The target was an LLM class flavin-dependent oxidoreductase from Actinomycetes. Its site was a broad surface of helices, loops and a few strand residues, mixing hydrophobic patches with charged side chains.

Target sequence: MSELKIGTGVPMTLDGADDPRRPAVTDAARAIEELGFESLWVSDLIIGDGTPTLEAALVLAAAAAATERIDLGFSVLTVPLRPAAWIATQIATLQALSGDRLLLGVGSGGFPDSPFWQALEVPSRERGPRTDATLRALPRLLAGEPTDLVPDAPPLTLGPSTPMPPVLVGGNSPVAMRRAVEFGGWFPSLISPDDLRPAVTRLRELADERGMPAPSVTVGGHLIVGADESARSARESFVRNLVEAHGMSPEVAANVPMTAASPAELADVFAAYEAAGADRIVTGPDNGDYRAGLQMMIEARTLLN

The starting design was a 64-residue minibinder, with two helices joined by an acidic loop.

Starting sequence: EESLFLALLKQNYRIARSLLIWFLQFYDGDDDDDDDDDDDDDQKKLNIYKERLKKLREEIEEHE

In silico complex, binder last:
């Protein structure tokens, strides 16, 4: 029996490029839970081009209120964009409001020269050290222990005291893998099963070398649904972006999107990721009808039983 | 035919934005290393997405 967990994203943008039948955030959260997903996920980002974009922690708070059992995740929280004390306060609040259902996907941020770093008054070259410092401080902060955050200032003690959520470190680089070993979870994205398998082997070897438990593996992905001309065009567009904008080789890019025209084909995709070492997949349709894509995911997961 | 073209533009926009969101969140680079070459390449990648999204948005507006 497969123990693979399947989660999906809540839409975080409100512009007309999205399917207009997409439900409001709280309705989406309820629907995702009722469909049987293990978890729902939000993006923490500032696009900055006028695109109407919802704030991640506020959306998770609304989702917490609208749901009872589903886990609630960041995919991923951009840790260095906020002071450690503010992040800790948001996490503690979400744990209190949700009954300890938070999953803390984290990342060190996007491109270092993005104008968002200056707009938020954070030096992008400090993103790595800021990420490490905050993640290392969170357990004490969330436990309500006095914590030294500011030189020459008294320690800060926060409340309420809440459990540290599971941490899932985003990114595919060696730095991300070392963080994943330190914090107990890895959240790679845009990676094929064939590439995931050796990466999970390296992750487990690194953990063994450090005397640490093997981290959990949560794989982020993008689903292209269908076999018609529209789906073929969507896949071609996705792959073209990976090659031309991400700089991936055509060979790697061709295998990155999760593609399926049926629940059985998607179940094969899920099984390949599970066999490669994934404990959870977080994905959602980039084309086609949003709800139909989610239903296919649940049907596919059922076929693994 | 025009509605099919508009649908294609909207699909391409949705896909490109989905990938930009990935860059803004999951891209970690080698963030504890001072290698300047990586920074220049990353800025070029971001600029490609920004220009592609701008062009697609303008085309969608022209056809709506």
């Amino acid at each position: 029996m497969s123990e693979l967990k399947i989660g999906t994203g809540v839409p975080m943008t409100l512009d007309g490029a999205d399917d207009p039948r997409r439900p409001a955030v709280t309705d989406a959260a309820r629907a995702i839970e009722e469909l049987g997903f293990e978890s729902l996920w939000v993006s923490d980002l500032i696009i900055g081009d006028g695109t109407p974009t919802l704030e991640a922690a506020l959306v998770l708070a609304a989702a917490a209120a609208a749901t009872e059992r589903i886990d609630l995740g960041f995919s991923v929280l951009t840790v260095p964009l906020r002071p450690a004390a503010w992040i800790a306060t948001q996490i503690a609040t979400l744990q209190a409001l949700s009954g300890d259902r938070l999953l803390l996907g984290v990342g060190s941020g996007g491109f270092p020269d993005s104008p968002f770093w200056q707009a938020l008054e954070v030096p992008s070259r400090e993103r790595g050290p800021r990420t490490d410092a905050t993640l290392r401080a969170l357990p004490r902060l969330l436990a309500g222990e006095p914590t030294d955050l500011v030189p020459d200032a008294p320690p800060l003690t926060l409340g309420p005291s809440t459990p540290m959520p599971p941490v899932l470190v985003g990114g595919n680089s060696p730095v991300a893998m070392r963080r994943a070993v330190e914090f107990g979870g890895w959240f790679p994205s845009l990676i094929s099963p064939d590439d995931l398998r050796p990466a999970v082997t390296r992750l487990r070897e690194l953990a063994d070398e450090r005397g640490m438990p093997a981290p959990s593996v949560t794989v982020g992905g993008h689903l292209i649904v269908g076999a018609d001309e529209s789906a073929r065009s969507a896949r071609e567009s996705f792959v073209r972006n990976l090659v031309e904008a991400h700089g991936m080789s055509p060979e790697v890019a061709a295998n990155v999107p999760m593609t399926a025209a049926s629940p059985a084909e998607l179940a094969d995709v899920f099984a390949a990721y599970e066999a490669a070492g994934a404990d959870r997949i977080v994905t959602g349709p980039d084309n086609g009808d949003y709800r139909a894509g989610l239903q296919m995911m649940i049907e596919a997961r059922t076929l693994l039983n | 035919e025009e509605s099919l073209f508009l649908a294609l533009l909207k699909q391409n926009y949705r896909i490109a934005r989905s990938l930009l969101i990935w860059f803004l969140q999951f891209y970690d680079g080698d963030d504890d290393d001072d290698d300047d070459d990586d920074d220049d390449d990353d800025q070029k990648k971001l600029n490609i997405y920004k220009e592609r999204l701008k062009k697609l948005r303008e085309e969608i507006e022209e056809h709506e």

All structures and binding outcomes here were predicted by computer, and none came from an experiment. Every swap was made in the binder, and each variant was compared with the working design, meaning the best one up to that point.

Ile15Val/Phe23Trp/Asp31Glu/Asp42Glu lowered predicted affinity. Val15 kept the same target neighbours, Trp23 added target Ala245, and Glu42 reached target Phe111. Glu31 held the salt bridge to target Arg179 but left Arg127. The binder's Arg14 also lost hydrogen bonds to the target backbone at Pro285 and Asp286, which may have outweighed the added packing.

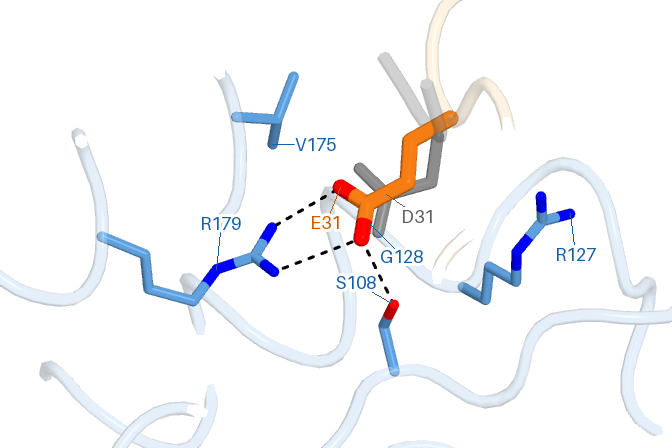
Asp31Glu near target Ser108, Arg127 and Arg179, with the old side chain gray, the new one orange and target residues blue. Only one of the repeated predictions is pictured each time, with dashes for its possible hydrogen bonds; only those that persist from model to model count as bonds in the text.

With Gln11Met/Asn12Asp/Ile15Gln/Phe23Trp, predicted affinity fell sharply. Met11 could not keep glutamine's hydrogen bonds to target Ser230. Gln15 traded hydrophobic contact with target Phe238 for hydrogen bonds to His222 and Asp286, while binder Ser18 lost its own bond to that histidine. A new salt bridge from Asp12 to target Arg240 apparently did not compensate.

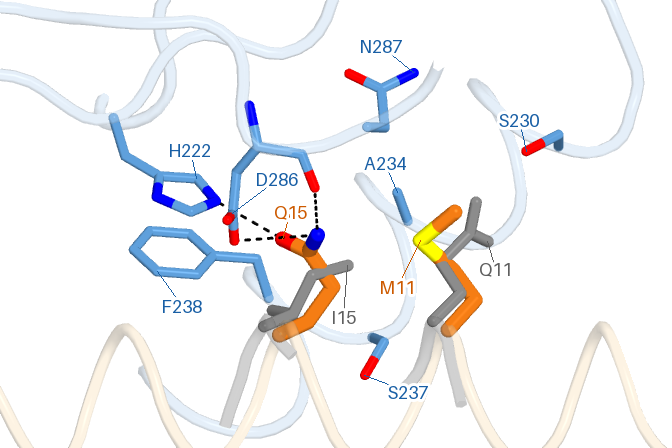
Ile15Gln and Gln11Met beside target His222, Ser230, Phe238 and Asp286.

Leu8Ser/Gln25Leu/Asp39Asn/Lys45Ile raised predicted affinity and became the working design. Leu25 gave up a hydrogen bond to the backbone of target Val76 but stayed against target Ser43, Asp44 and Leu45, and binder Leu24 joined it on that leucine. Ser8 made no lasting contact, and positions 39 and 45 kept their partners. Nonpolar side chains at 25 and 45 may have been cheaper to bury, though no swap was tested alone.

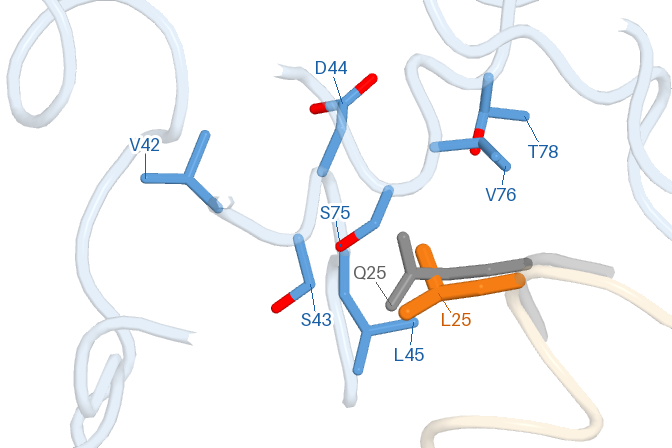
Gln25Leu among target Ser43, Asp44, Leu45 and Val76.

Gln11His/Asn12Tyr was expected to hurt badly. His11 bonded to the target backbone but missed the Ser230 side chain, and Tyr12 lay against target Ser237 without asparagine's hydrogen bond. Binder Arg14 also lost contacts along target Pro285 to Asn287, suggesting that rings fitted poorly on this stretch of the first helix.

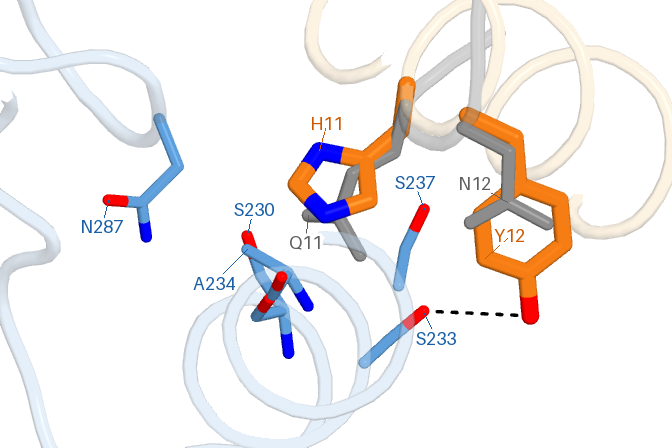
Gln11His and Asn12Tyr facing target Ser230, Ala234 and Ser237.

Leu19Val/Phe26Ile/Asn39Asp/Ile45His brought a large fall in predicted affinity. Val19 no longer reached target Leu190, and Ile26 lost target Ser75 and Phe187, so the smaller, beta-branched side chains probably left hydrophobic space unfilled. His45 gained a hydrogen bond to the backbone of target Ala245, but binder Arg14 again shed contacts.

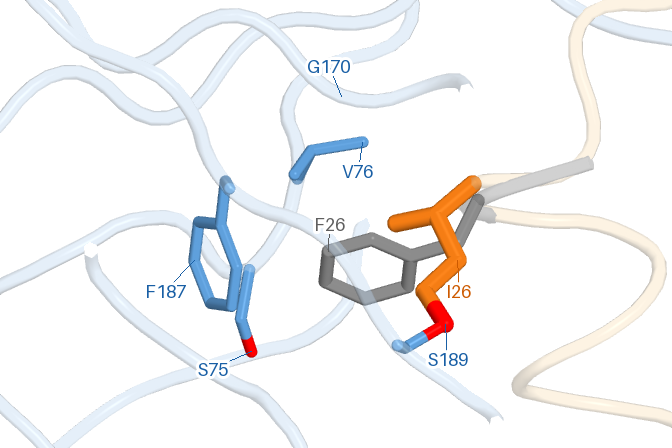
Phe26Ile with target Ser75, Val76, Phe187 and Ser189.

Arg17Ser/Tyr27Thr left predicted affinity about level and was not kept. Ser17 gave up salt bridges to target Asp15 and Asp18 and a hydrogen bond to Thr13, while Thr27 gained a main-chain hydrogen bond with target Gly110. Either the changes offset each other or those salt bridges were worth little.

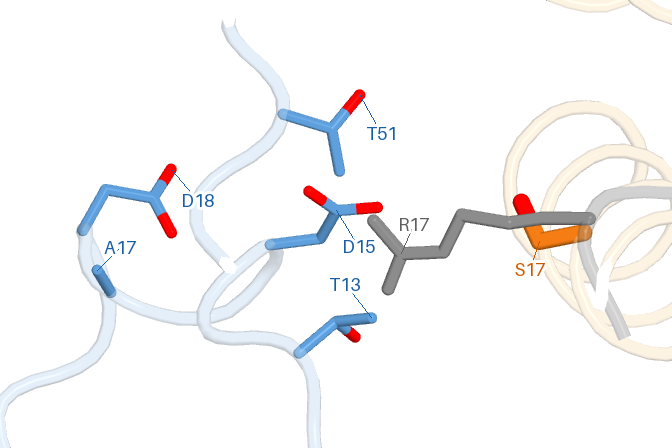
Arg17Ser near target Thr13, Asp15 and Asp18.

For Asn12Ser/Trp22Glu/Leu25Gln/Phe26Trp, predicted affinity fell. Glu22 gained hydrogen bonds to target Ser189 and His222, Gln25 to the target backbone at Val76, and Trp26 to the target backbone at Phe187. However, Ser12 lost the bond to target Ser237, and binder Arg14 lost those to target Pro285 and Asp286. The new bonds may not have repaid those losses and the cost of burying polar groups.

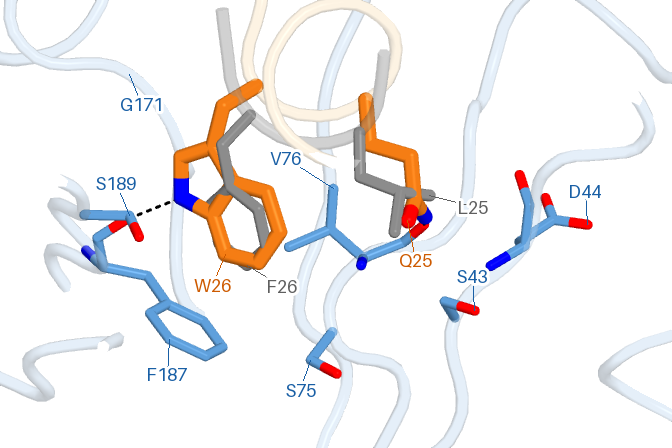
Phe26Trp and Leu25Gln beside target Ser43, Val76, Phe187 and Ser189.

Asp31Ser/Leu46Thr made little difference to predicted affinity, so the working design stayed. Thr46 met target Phe111 as leucine had. Ser31 lost the hydrogen bond to target Ser108 and the salt bridge to target Arg179, suggesting that these loop contacts were dispensable.

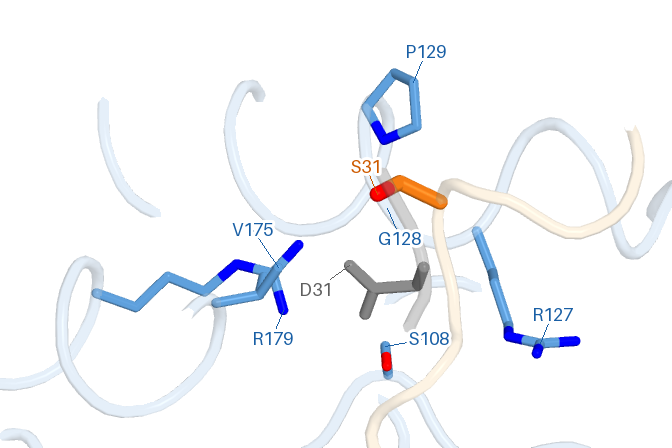
Asp31Ser with target Ser108, Arg127 and Arg179.

Leu19Phe/Asp42Thr cut predicted affinity steeply. Phe19 kept leucine's partners and added target Leu242 and His246, and Thr42 settled against target Phe111. Yet binder Arg14 lost its bonds to the target backbone at Pro285 and Gly288. The larger ring may have pushed the first helix out of position.

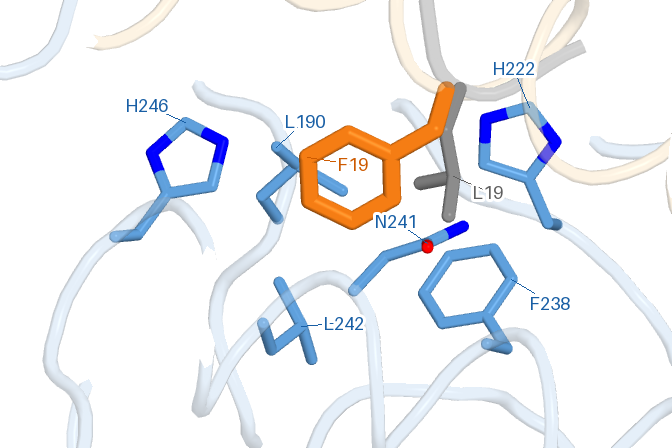
Leu19Phe among target Leu190, Phe238, Leu242 and His246.

After Leu25Val/Asp31Tyr, predicted affinity was essentially unchanged, and neither swap was carried forward. Val25 stayed on target Leu45 and exchanged target Ser43 and Asp44 for Val76, so a smaller nonpolar residue seemed acceptable. Tyr31 kept only the contact with target Arg127, another sign that the aspartate's charge was optional.

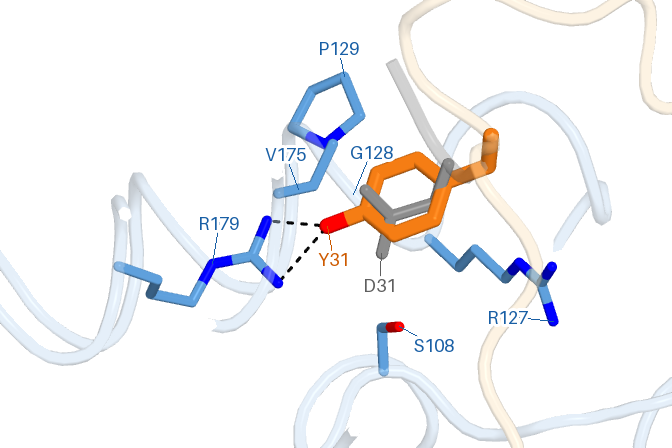
Asp31Tyr near target Arg127, Gly128 and Arg179.

Gln11His/Asp36Thr was expected to hurt a great deal. Position 36 had little contact before or after, making His11 the likelier cause. It lost glutamine's hydrogen bonds to target Ser230 and bonded to the Ala234 backbone instead, while binder Arg14 came away from target Pro285 and Asp286.

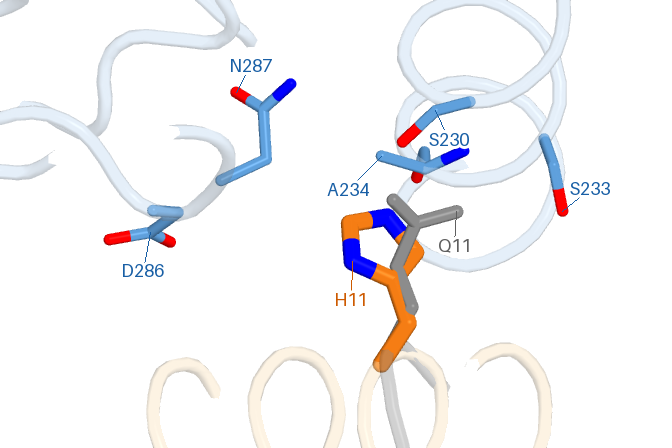
Gln11His beside target Ser230, Ala234 and Asp286.

Leu20Ile/Tyr27Phe/Asp32Asn/Asp34Lys reduced predicted affinity. Phe27 rested on target Gly110, but Ile20 and Lys34 found no stable partner, and Asn32 lost target Val175 and the salt bridge to target Arg178. A less acidic loop may have suited this arginine-rich surface less well, although that would not make any one aspartate essential.

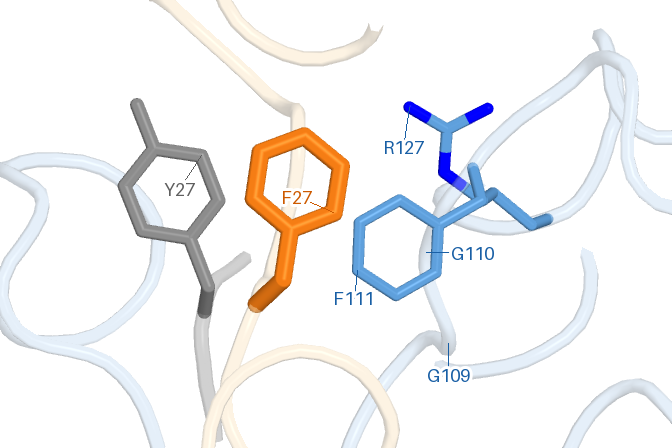
Tyr27Phe next to target Gly109, Gly110 and Phe111.

With Gln11Asn/Leu24Val/Asp36Tyr/Asp42Gln, predicted affinity went down. Asn11, a methylene shorter than glutamine, no longer bonded to target Ser230, and Val24 lost target Leu45. Tyr36 stayed clear of the interface. New hydrogen bonds from Val24 and Gln42 to the backbone of target Gly110 seemed insufficient to make up the difference.

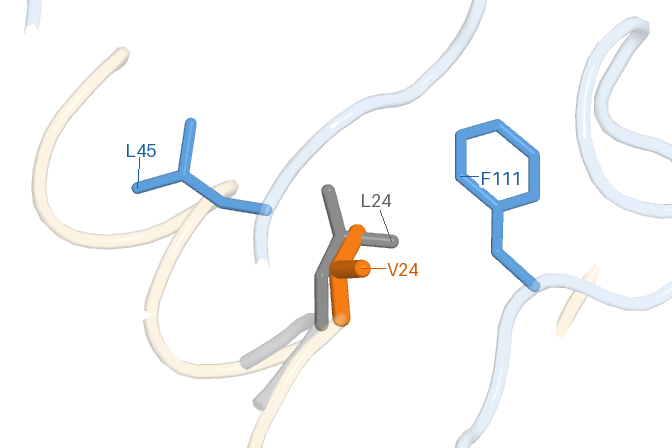
Leu24Val with target Leu45 and Phe111.

Gly29Asn/Asp42Ala was expected to help, and it became the working design. Asn29 hydrogen-bonded to target Arg127, which glycine had only grazed, while binder Asp28 lost its backbone bond to that arginine. Ala42 put a methyl group against target Phe111, plausibly a better neighbour for the ring than a carboxylate. Either swap could have supplied the gain.

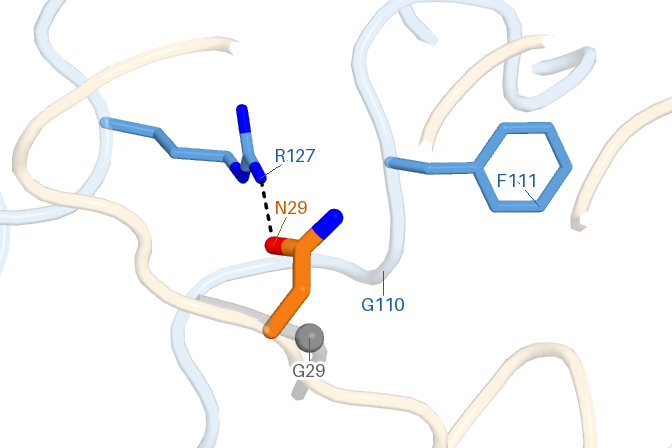
Gly29Asn near target Gly110, Phe111 and Arg127.

Leu25Glu/Asn29Gly/Asn39Asp/Ile48Lys lowered predicted affinity. Glu25 hydrogen-bonded to target Ser43 and nearby backbone, but placed a negative charge beside target Asp44. Gly29 lost the bond to target Arg127, and Asp39 lost those that asparagine had by then formed with target Asp113. Any of these could have outweighed the new bond from Lys48 to the backbone of target Glu244.

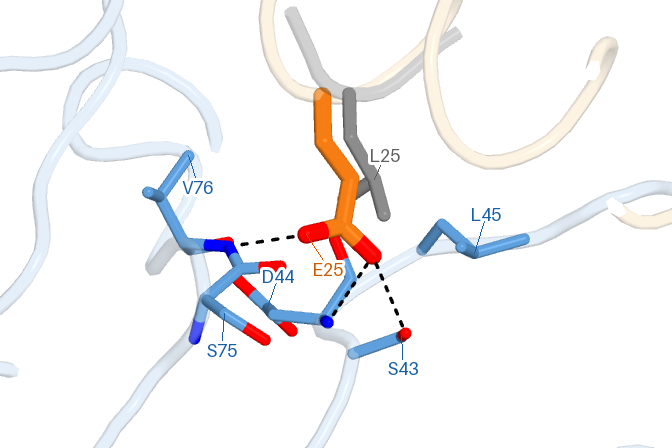
Leu25Glu among target Ser43, Asp44, Leu45 and Val76.

Trp22Glu/Asp32Pro held predicted affinity roughly steady and was not adopted. Glu22 kept target Ser189 and Leu190, trading contact with target His246 for a hydrogen bond to His222. Pro32 touched target Val175 and removed a negative charge near target Asp132, but binder Asn29 lost its bond to target Arg127. Gains and losses may have cancelled.

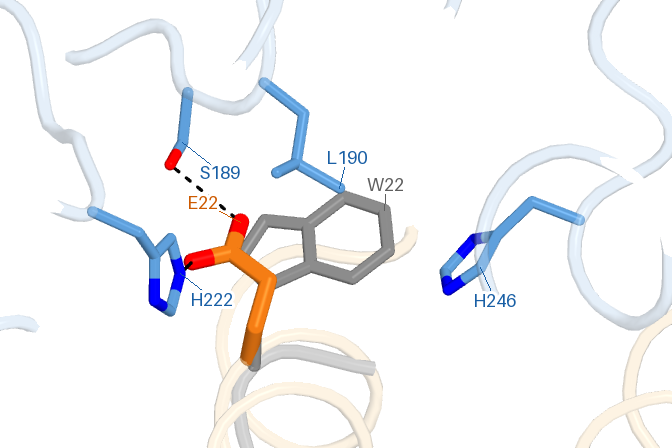
Trp22Glu beside target Ser189, Leu190, His222 and His246.

The best design overall carried Leu8Ser/Gln25Leu/Gly29Asn/Asp39Asn/Asp42Ala/Lys45Ile. Its predicted affinity was far above that of the start, and its interface was modelled with confidence.

Final sequence: EESLFLASLKQNYRIARSLLIWFLLFYDNDDDDDDDDDNDDAQKILNIYKERLKKLREEIEEHE

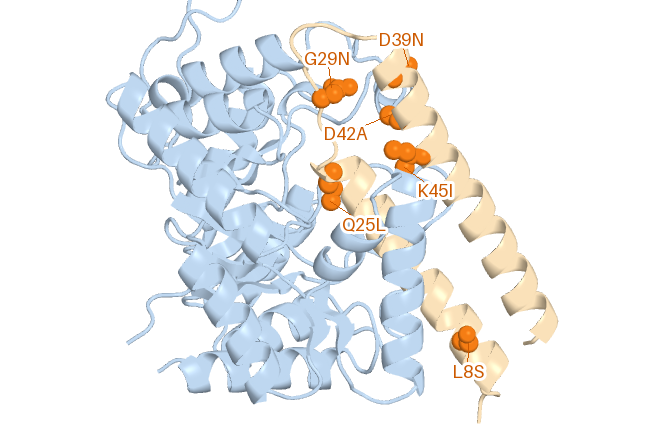
The whole final complex, with the target pale blue, the binder pale orange and side chains that differ from the start as orange spheres.

The predictions favored a binder anchored by its first helix, with Gln11 bonded to target Ser230 and Arg14 bonded to the target backbone around Pro285. Every variant that replaced Gln11 did worse, and every large fall came with lost Arg14 contacts. They also favored retaining the hydrophobic shapes of Ile15 and Leu19 against target Phe238 and of Phe26 against target Phe187, with leucine or valine at 25 beside target Leu45. Further along, the preferred combination placed Asn29 at target Arg127, Asn39 at target Asp113, Ala42 at target Phe111 and Ile45 at target Ala245, while the salt bridges from binder positions 17 and 31 looked negotiable.

Because swaps came in groups, these preferences remain inferences. On that evidence, the things to avoid were shrinking or enlarging Leu19, putting a polar or acidic side chain at 25, and adding contacts at the expense of Gln11 and Arg14.